# Designing a minibinder against profilin

A methionine on a short helix of profilin, the actin-binding protein, offered a hydrophobic foothold in a site edged with charged loops and strands. A 90-residue helical minibinder was modelled against this surface. Every structure and binding effect described here was predicted by computation, not measured.

Target sequence: MSWDSYIDNLVAQTKDASGTAHADKACIIGIDGGAAWTSNGHACALQLQGSEGANIARCFKGKDFSAFMAGGIHVEGTKYQFLREEDGKLVLAKKKEHGSITLQASKTAVVIGHCPEGGQQGNLNKGVAVIAEYLESLGM

Starting binder: GPYDYLSNYLGNPQFVRLLLMFKVYVKRHGLSEQGARDFEYVARRLGLELDPNVPREAEEFFKDKDPEEIEYLIRFFRRVRRYLERLARQ

Folding the sequences together gives this model.
Amino acid sequence: MSWDSYIDNLVAQTKDASGTAHADKACIIGIDGGAAWTSNGHACALQLQGSEGANIARCFKGKDFSAFMAGGIHVEGTKYQFLREEDGKLVLAKKKEHGSITLQASKTAVVIGHCPEGGQQGNLNKGVAVIAEYLESLGM
Amino acid sequence: GPYDYLSNYLGNPQFVRLLLMFKVYVKRHGLSEQGARDFEYVARRLGLELDPNVPREAEEFFKDKDPEEIEYLIRFFRRVRRYLERLARQ
């Protein structure tokens, strides 16, 4: 089964009224261990490196974001600065000139989207939420 | 309940260090009078003591932080205070 169509749906859900998408990359990882559900072969795949997926998954599994607060969030080799969390499920981060990252957990997954510099993280958040909340509604 | 996950932070030394640094930083820079009271409550309730390096680490750590993160941390530690107050009533 391919989760890659979820990347397409996430990106589409970030479109503003003019039709501009505010996500350029996304992925879904499992909350236990951080293994990618989405493939790296998709054109808009967010490609986590080394231990990045495991580190992200561990914070969401434990609902303790101290590591993000202290050391940032590494995505595709870039350290994004932690901005805030909400309800133990949503994390926002940004990095000047690289854009922003939104991460949102469901029961079994973490949905991750990237908004390029100049885009609207609010639109990214909407797309990430649609996917994560859908998985949650399925008990995933 | 909805605040149960805050208990996950209380035994984490990394969290404790962040609390101590932020307490000093908020007070030194006058960022929030209510925040200073909240952080003092949390630190006292958890039995935490400053060590000599905390003020210097706080300045270095927070000097470049985005104001959005600072505002979030003020609200976050107020939630921790409320959680600790609820536990005290049980």
């Amino acid at each position: 089964m391919s989760w890659d169509s979820y990347i397409d749906n996430l990106v589409a859900q970030t479109k503003d009224a003019s039709g501009t998408a505010h996500a350029d990359k996304a992925c879904i990882i499992g909350i236990d261990g951080g293994a990618a559900w989405t493939s790296n072969g998709h054109a808009c795949a967010l490609q986590l490196q080394g231990s990045e997926g495991a580190n992200i998954a561990r914070c969401f599994k434990g609902k303790d974001f101290s590591a993000f607060m202290a050391g940032g969030i590494h995505v595709e080799g870039t350290k994004y600065q932690f901005l805030r969390e909400e309800d133990g499920k949503l994390v926002l981060a940004k990095k000047k000139e690289h854009g922003s990252i939104t991460l949102q957990a469901s029961k079994t997954a973490v949905v991750i989207g990237h908004c390029p510099e100049g885009g609207q993280q609010g639109n990214l958040n909407k797309g990430v939420a649609v996917i994560a909340e859908y998985l949650e509604s399925l008990g995933m | 309940g909805p605040y149960d996950y805050l208990s996950n932070y209380l035994g984490n030394p990394q969290f404790v260090r962040l609390l101590l640094m932020f307490k000093v930083y908020v007070k030194r820079h006058g960022l929030s009078e209510q925040g200073a009271r909240d952080f003092e409550y949390v630190a006292r309730r958890l039995g935490l003591e400053l060590d000599p390096n905390v003020p210097r680490e706080a300045e270095e750590f927070f000097k470049d932080k985005d104001p959005e993160e600072i505002e979030y941390l003020i609200r976050f530690f107020r939630r921790v205070r409320r959680y600790l107050e609820r536990l005290a009533r049980q």

Binder helices 1 and 2 lay along the target stretch from Gly62 to Ala70, while helix 5 covered the target's Met69 and the strand around its Phe82. Each candidate was made from, and ranked against, the best design so far, called the parent sequence.

## The strand edge and the short target helix

The first candidate combined D64L and E68D. The binder's loop residue Asp64 had only grazed target Gln81, whereas Glu68, on helix 5, had rested against target Leu83 and formed a salt bridge with Arg84. The pair was predicted to diminish binding. Leu64 stayed peripheral and Asp68 made no lasting contact, perhaps because aspartate was too short to reach the arginine.

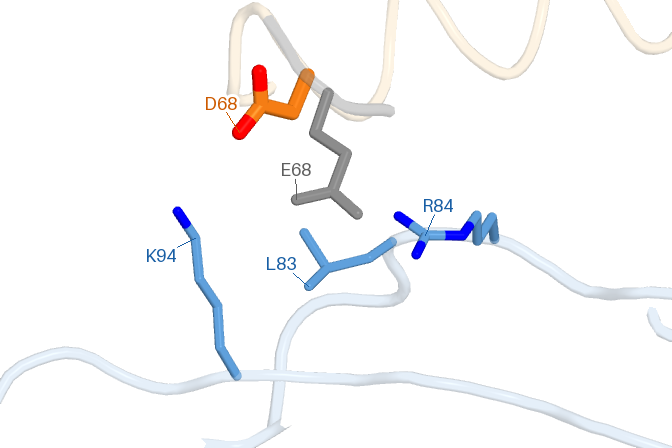
E68D near target Leu83, Arg84 and Lys94, with the old side chain gray, the new one orange and target residues blue. The close-ups each come from a single predicted structure, whose polar contacts are dashed; the discussion ignores those that don't recur across predictions.

Q14I, on helix 2, replaced a glutamine that touched target Ser66 and Ala70 and hydrogen-bonded to the Ala67 backbone. It was predicted to boost binding and entered the parent sequence. Ile14 kept only the Ser66 contact, so compact nonpolar packing may have been worth more here than the hydrogen bond.

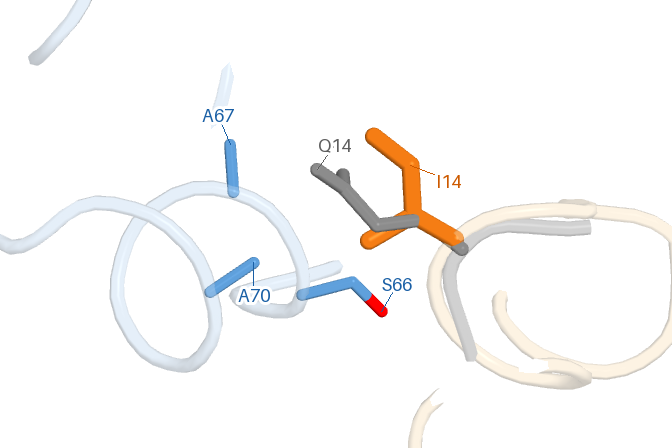
Q14I beside target Ser66, Ala67 and Ala70.

D66A and Y72K came together. The binder's loop residue Asp66 had touched target Leu83 and paired with Lys94; Tyr72, on helix 5, had covered target Phe82, Arg84 and Glu85, hydrogen-bonding to the last. Predicted binding diminished sharply. The binder could not be placed reliably, plausibly because it lost both a salt bridge and a broad aromatic surface.

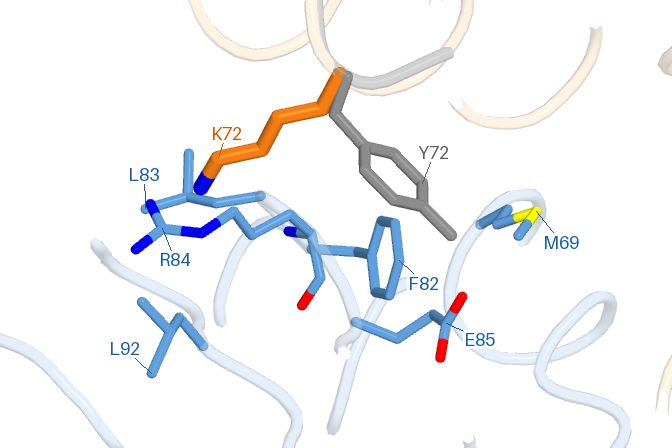
Y72K, overlaid on the parent's pose, near target Met69, Phe82, Arg84 and Glu85.

## Helix 1 and the loop it faced

N8D altered a helix 1 asparagine that hydrogen-bonded to the backbone of target Gly62. This mutation was predicted to diminish binding greatly. Asp8 lost the bond, and binder Tyr5 lost contact with target Asp87 and Gly88. Aspartate lacks the amide's hydrogen donor and may also have been repelled by target Asp64.

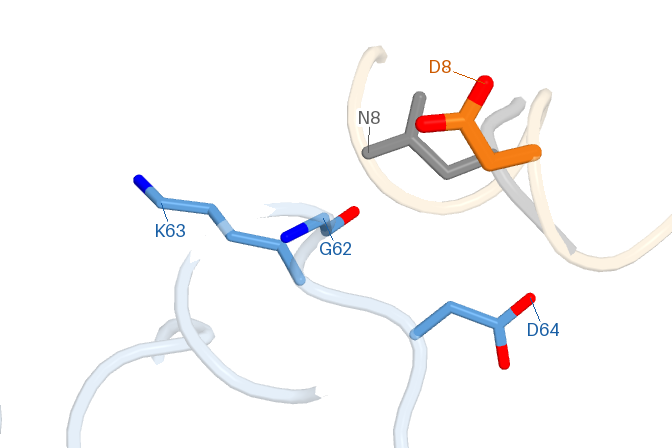
N8D beside target Gly62, Lys63 and Asp64.

N8V replaced the same asparagine, alongside F61Y on helix 4, where phenylalanine had leaned on target Ala70. Modelled binding was much diminished. Tyr61 kept that contact, while Val8 met target Asp64 without bonding to Gly62, and binder Tyr5 lost its bond to target Glu85. The missing amide was a likely contributor.

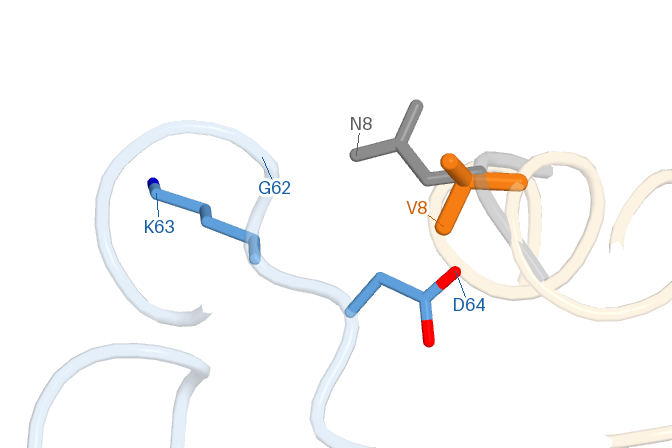
N8V near target Gly62, Lys63 and Asp64.

In the loop after helix 1, N12Q lengthened a side chain that hydrogen-bonded to target Asp64. It was predicted to diminish binding substantially. Gln12 only brushed that aspartate, and binder Leu18 lost contact with target Ser66 and Ala70, suggesting that the amide's exact reach mattered.

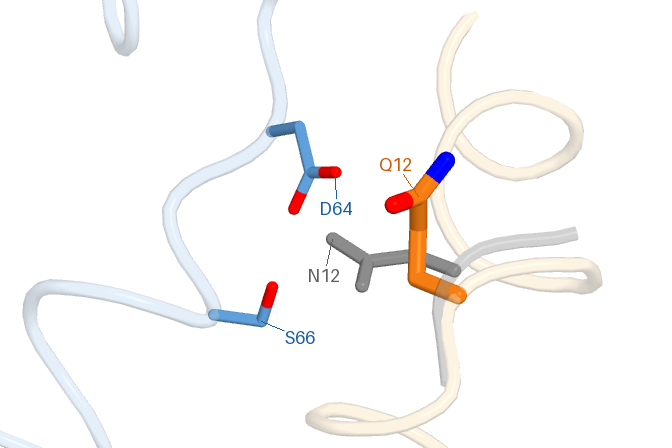
N12Q beside target Asp64 and Ser66.

Y9F was paired with F61W. Tyr9, on helix 1, had lain against target Asp64 and Phe65, hydrogen-bonding to the latter's backbone; binder Phe61 had touched target Ala70. The prediction was for greatly diminished binding. Both rings kept their packing, and Phe9 added target Met69, but the bond disappeared. Either the missing hydroxyl or tryptophan's bulk could have been responsible.

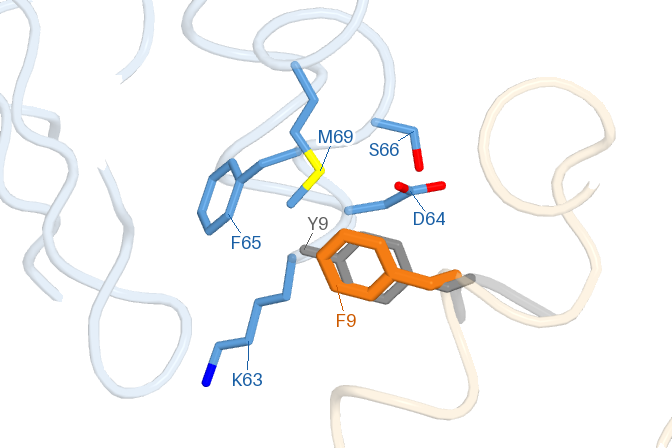
Y9F among target Asp64, Phe65 and Met69.

## Helix 2 and the scaffold behind it

V16H on helix 2 and F39A on helix 3 changed residues with no stable target contact. Together they were predicted to boost binding, and both joined the parent sequence. Neither new residue engaged profilin, so the contacts did not explain the gain.

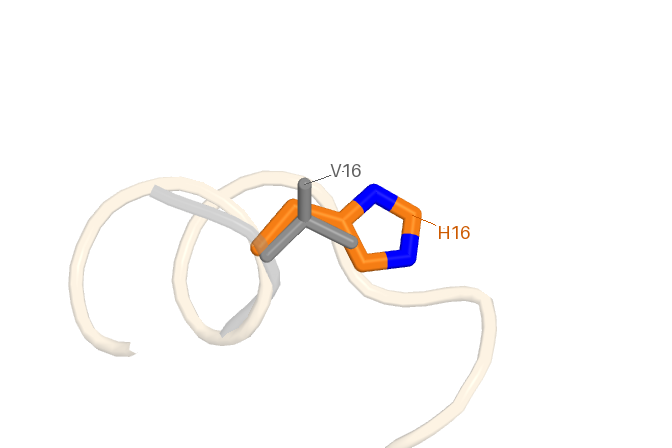
V16H on the binder, with no target residue close enough to draw.

I14A trimmed the isoleucine resting on target Ser66. Binding was predicted to diminish steeply. Alanine scarcely reached the serine, supporting the idea that this position benefited from nonpolar bulk.

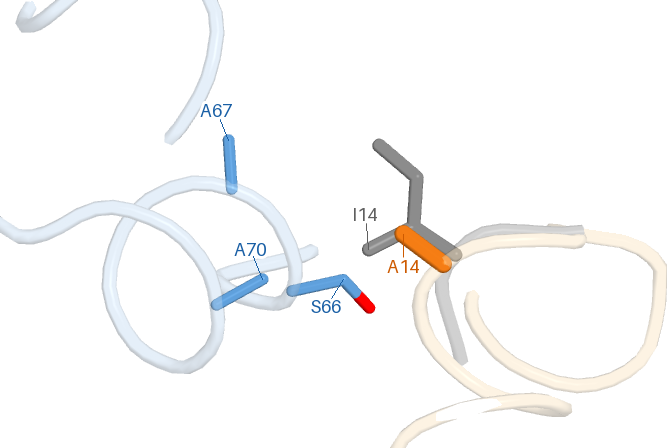
I14A beside target Ser66, Ala67 and Ala70.

## Around target Glu85 and Met69

Y5R and Y72D replaced binder tyrosines that both hydrogen-bonded to target Glu85. Tyr5, on helix 1, had also touched target Lys63, Asp87 and Gly88, while Tyr72 had spanned target Met69 and the strand. The combination was predicted to diminish binding severely, and no dependable arrangement of the complex emerged. Losing both rings probably hurt, as might placing an acid near Glu85.

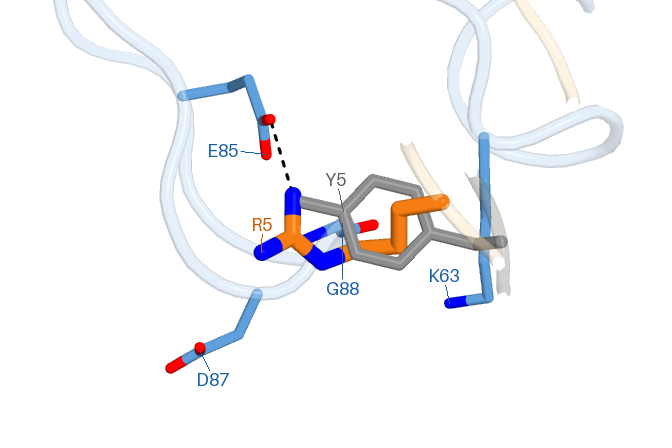
Y5R near target Lys63, Glu85, Asp87 and Gly88.

L18Y and E69I changed a helix 2 leucine touching target Ser66, Met69 and Ala70, and a helix 5 glutamate touching target Phe82. Predicted binding was essentially unchanged, and the parent sequence stayed. Ile69 added target Gln81 and Leu83 while Tyr18 lost Ser66, so gains and losses may have cancelled.

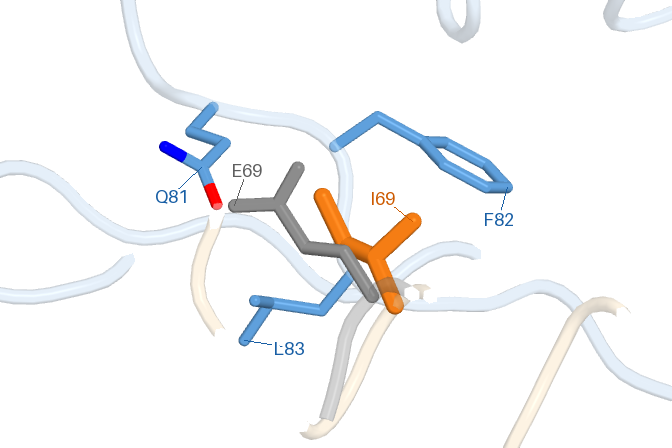
E69I beside target Gln81, Phe82 and Leu83.

K65W replaced a binder loop lysine that only skimmed target Met69. Computed binding diminished dramatically, leaving the binder's placement uncertain. So faint a contact did not explain this, although the loop may have lacked room for tryptophan.

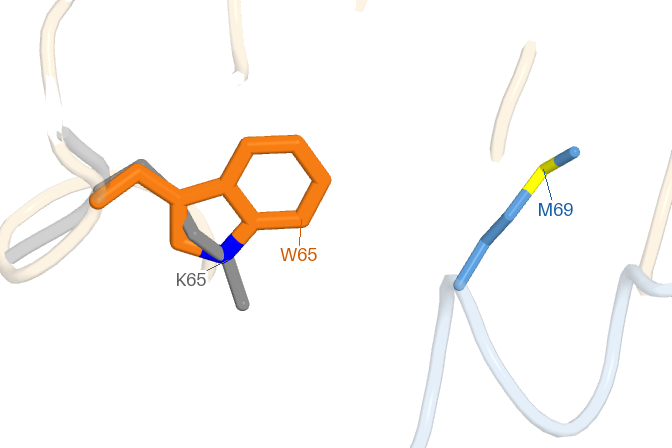
K65W, overlaid on the parent's pose, near target Met69.

## The margins of the interface

N8W and R75W replaced the asparagine bonded to target Gly62 and a helix 5 arginine that grazed target Arg84. They were predicted to diminish binding greatly. Neither tryptophan made much contact, and binder Arg79 lost its salt bridge to target Glu85. Loss of the Gly62 bond again offered a plausible cause.

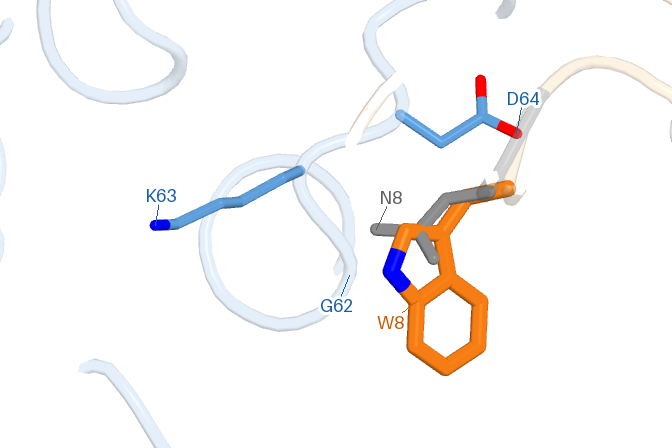
N8W beside target Gly62, Lys63 and Asp64.

On helix 5, L73I reshaped a residue in marginal contact with target Met69. It left predicted binding about level and was not kept. Ile73 remained marginal, which probably explained the tolerance, although binder Tyr72 lost its Met69 contact.

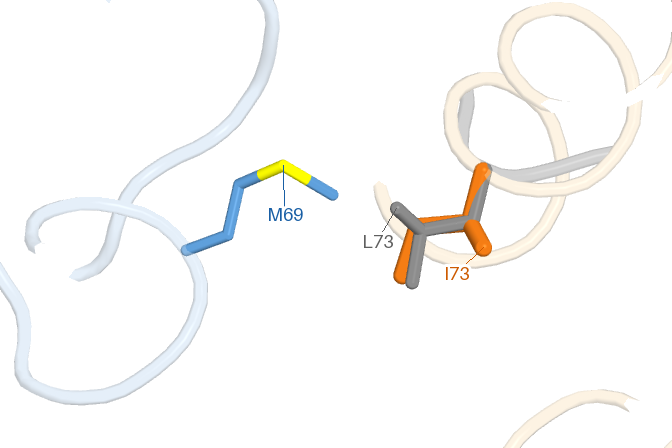
L73I near target Met69.

F15Y added a hydroxyl to a helix 2 ring that hardly reached target Ser66. This was predicted to diminish binding markedly. Tyr15 made the same faint contact, leaving no explanation at the interface.

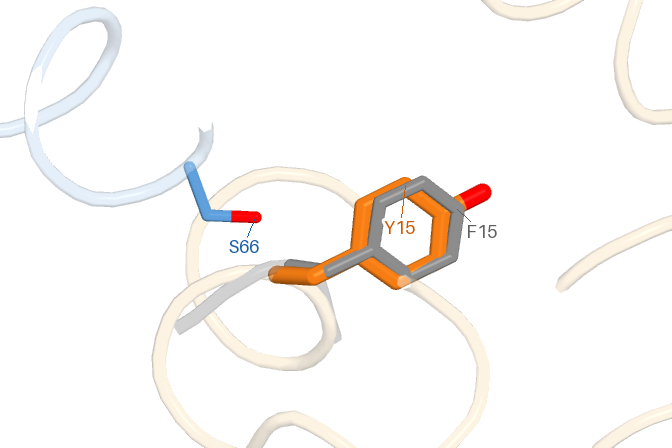
F15Y near target Ser66.

N12S shortened the loop residue bonded to target Asp64. Expected binding diminished by a wide margin. Yet Ser12 hydrogen-bonded to both target Asp64 and Ser66, so lost contacts were not the explanation. Taken with N12Q, this suggested a preference for asparagine's particular geometry.

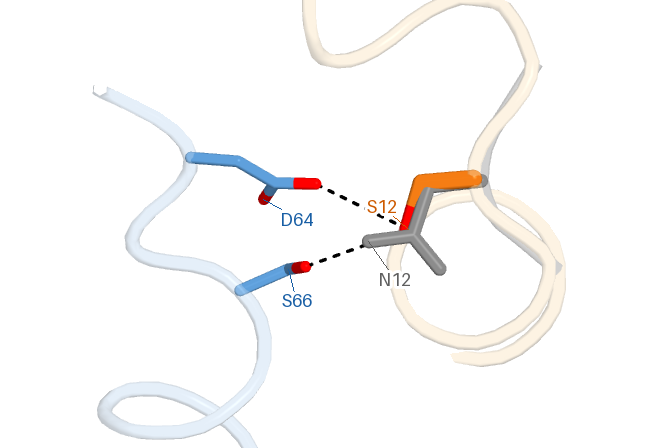
N12S beside target Asp64 and Ser66.

## Helix 5 across the target strand

E69Y and Y72W changed neighbouring turns of helix 5. Glu69 had touched target Phe82, and Tyr72 had covered target Met69, Phe82, Arg84 and Glu85, bonding to the last. The pair was predicted to boost binding and was retained.

Tyr69 lay against target Met69, Phe82 and Leu83 and hydrogen-bonded to the methionine's backbone. Trp72 kept the old ring's packing and bonded to the Glu85 backbone. That target glutamate gained a bond from binder Tyr9 but lost its salt bridge with binder Arg79. The larger aromatics probably covered the hydrophobic patch more fully, though neither mutation was tested alone.

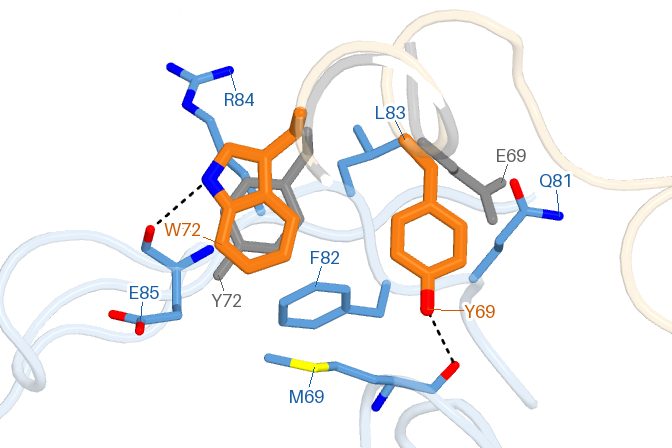
Y72W and E69Y against target Met69, Phe82, Leu83, Arg84 and Glu85.

## The whole interface

This last candidate was the best overall. It carried Q14I, V16H, F39A, E69Y and Y72W, had a confidently modelled interface, and was predicted to bind far better than the starting design.

Final binder: GPYDYLSNYLGNPIFHRLLLMFKVYVKRHGLSEQGARDAEYVARRLGLELDPNVPREAEEFFKDKDPEYIEWLIRFFRRVRRYLERLARQ

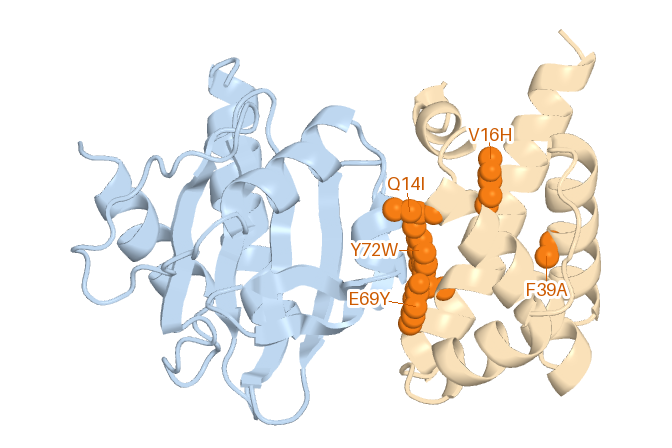
The final complex, with profilin pale blue, the binder pale orange and side chains that differ from the start as orange spheres.

The predictions favored aromatic side chains that could also hydrogen-bond: binder Tyr69 and Trp72 over target Met69 and Phe82, and binder Tyr5 and Tyr9 between target Glu85 and the loop around Lys63. Along that loop they preferred asparagine at binder positions 8 and 12, with isoleucine at position 14 against target Ser66. Binder Asp66 and Glu68 supplied acids for target Lys94 and Arg84. Away from the interface, His16 and Ala39 were favored as a pair.

The predictions argued against replacing either asparagine, shrinking Ile14 to alanine, or introducing Tyr15 or Trp65. On the evidence of paired mutations only, they also disfavored charged residues at binder positions 5 and 72, removing the Tyr9 hydroxyl, and removing or shortening the acids at 66 and 68.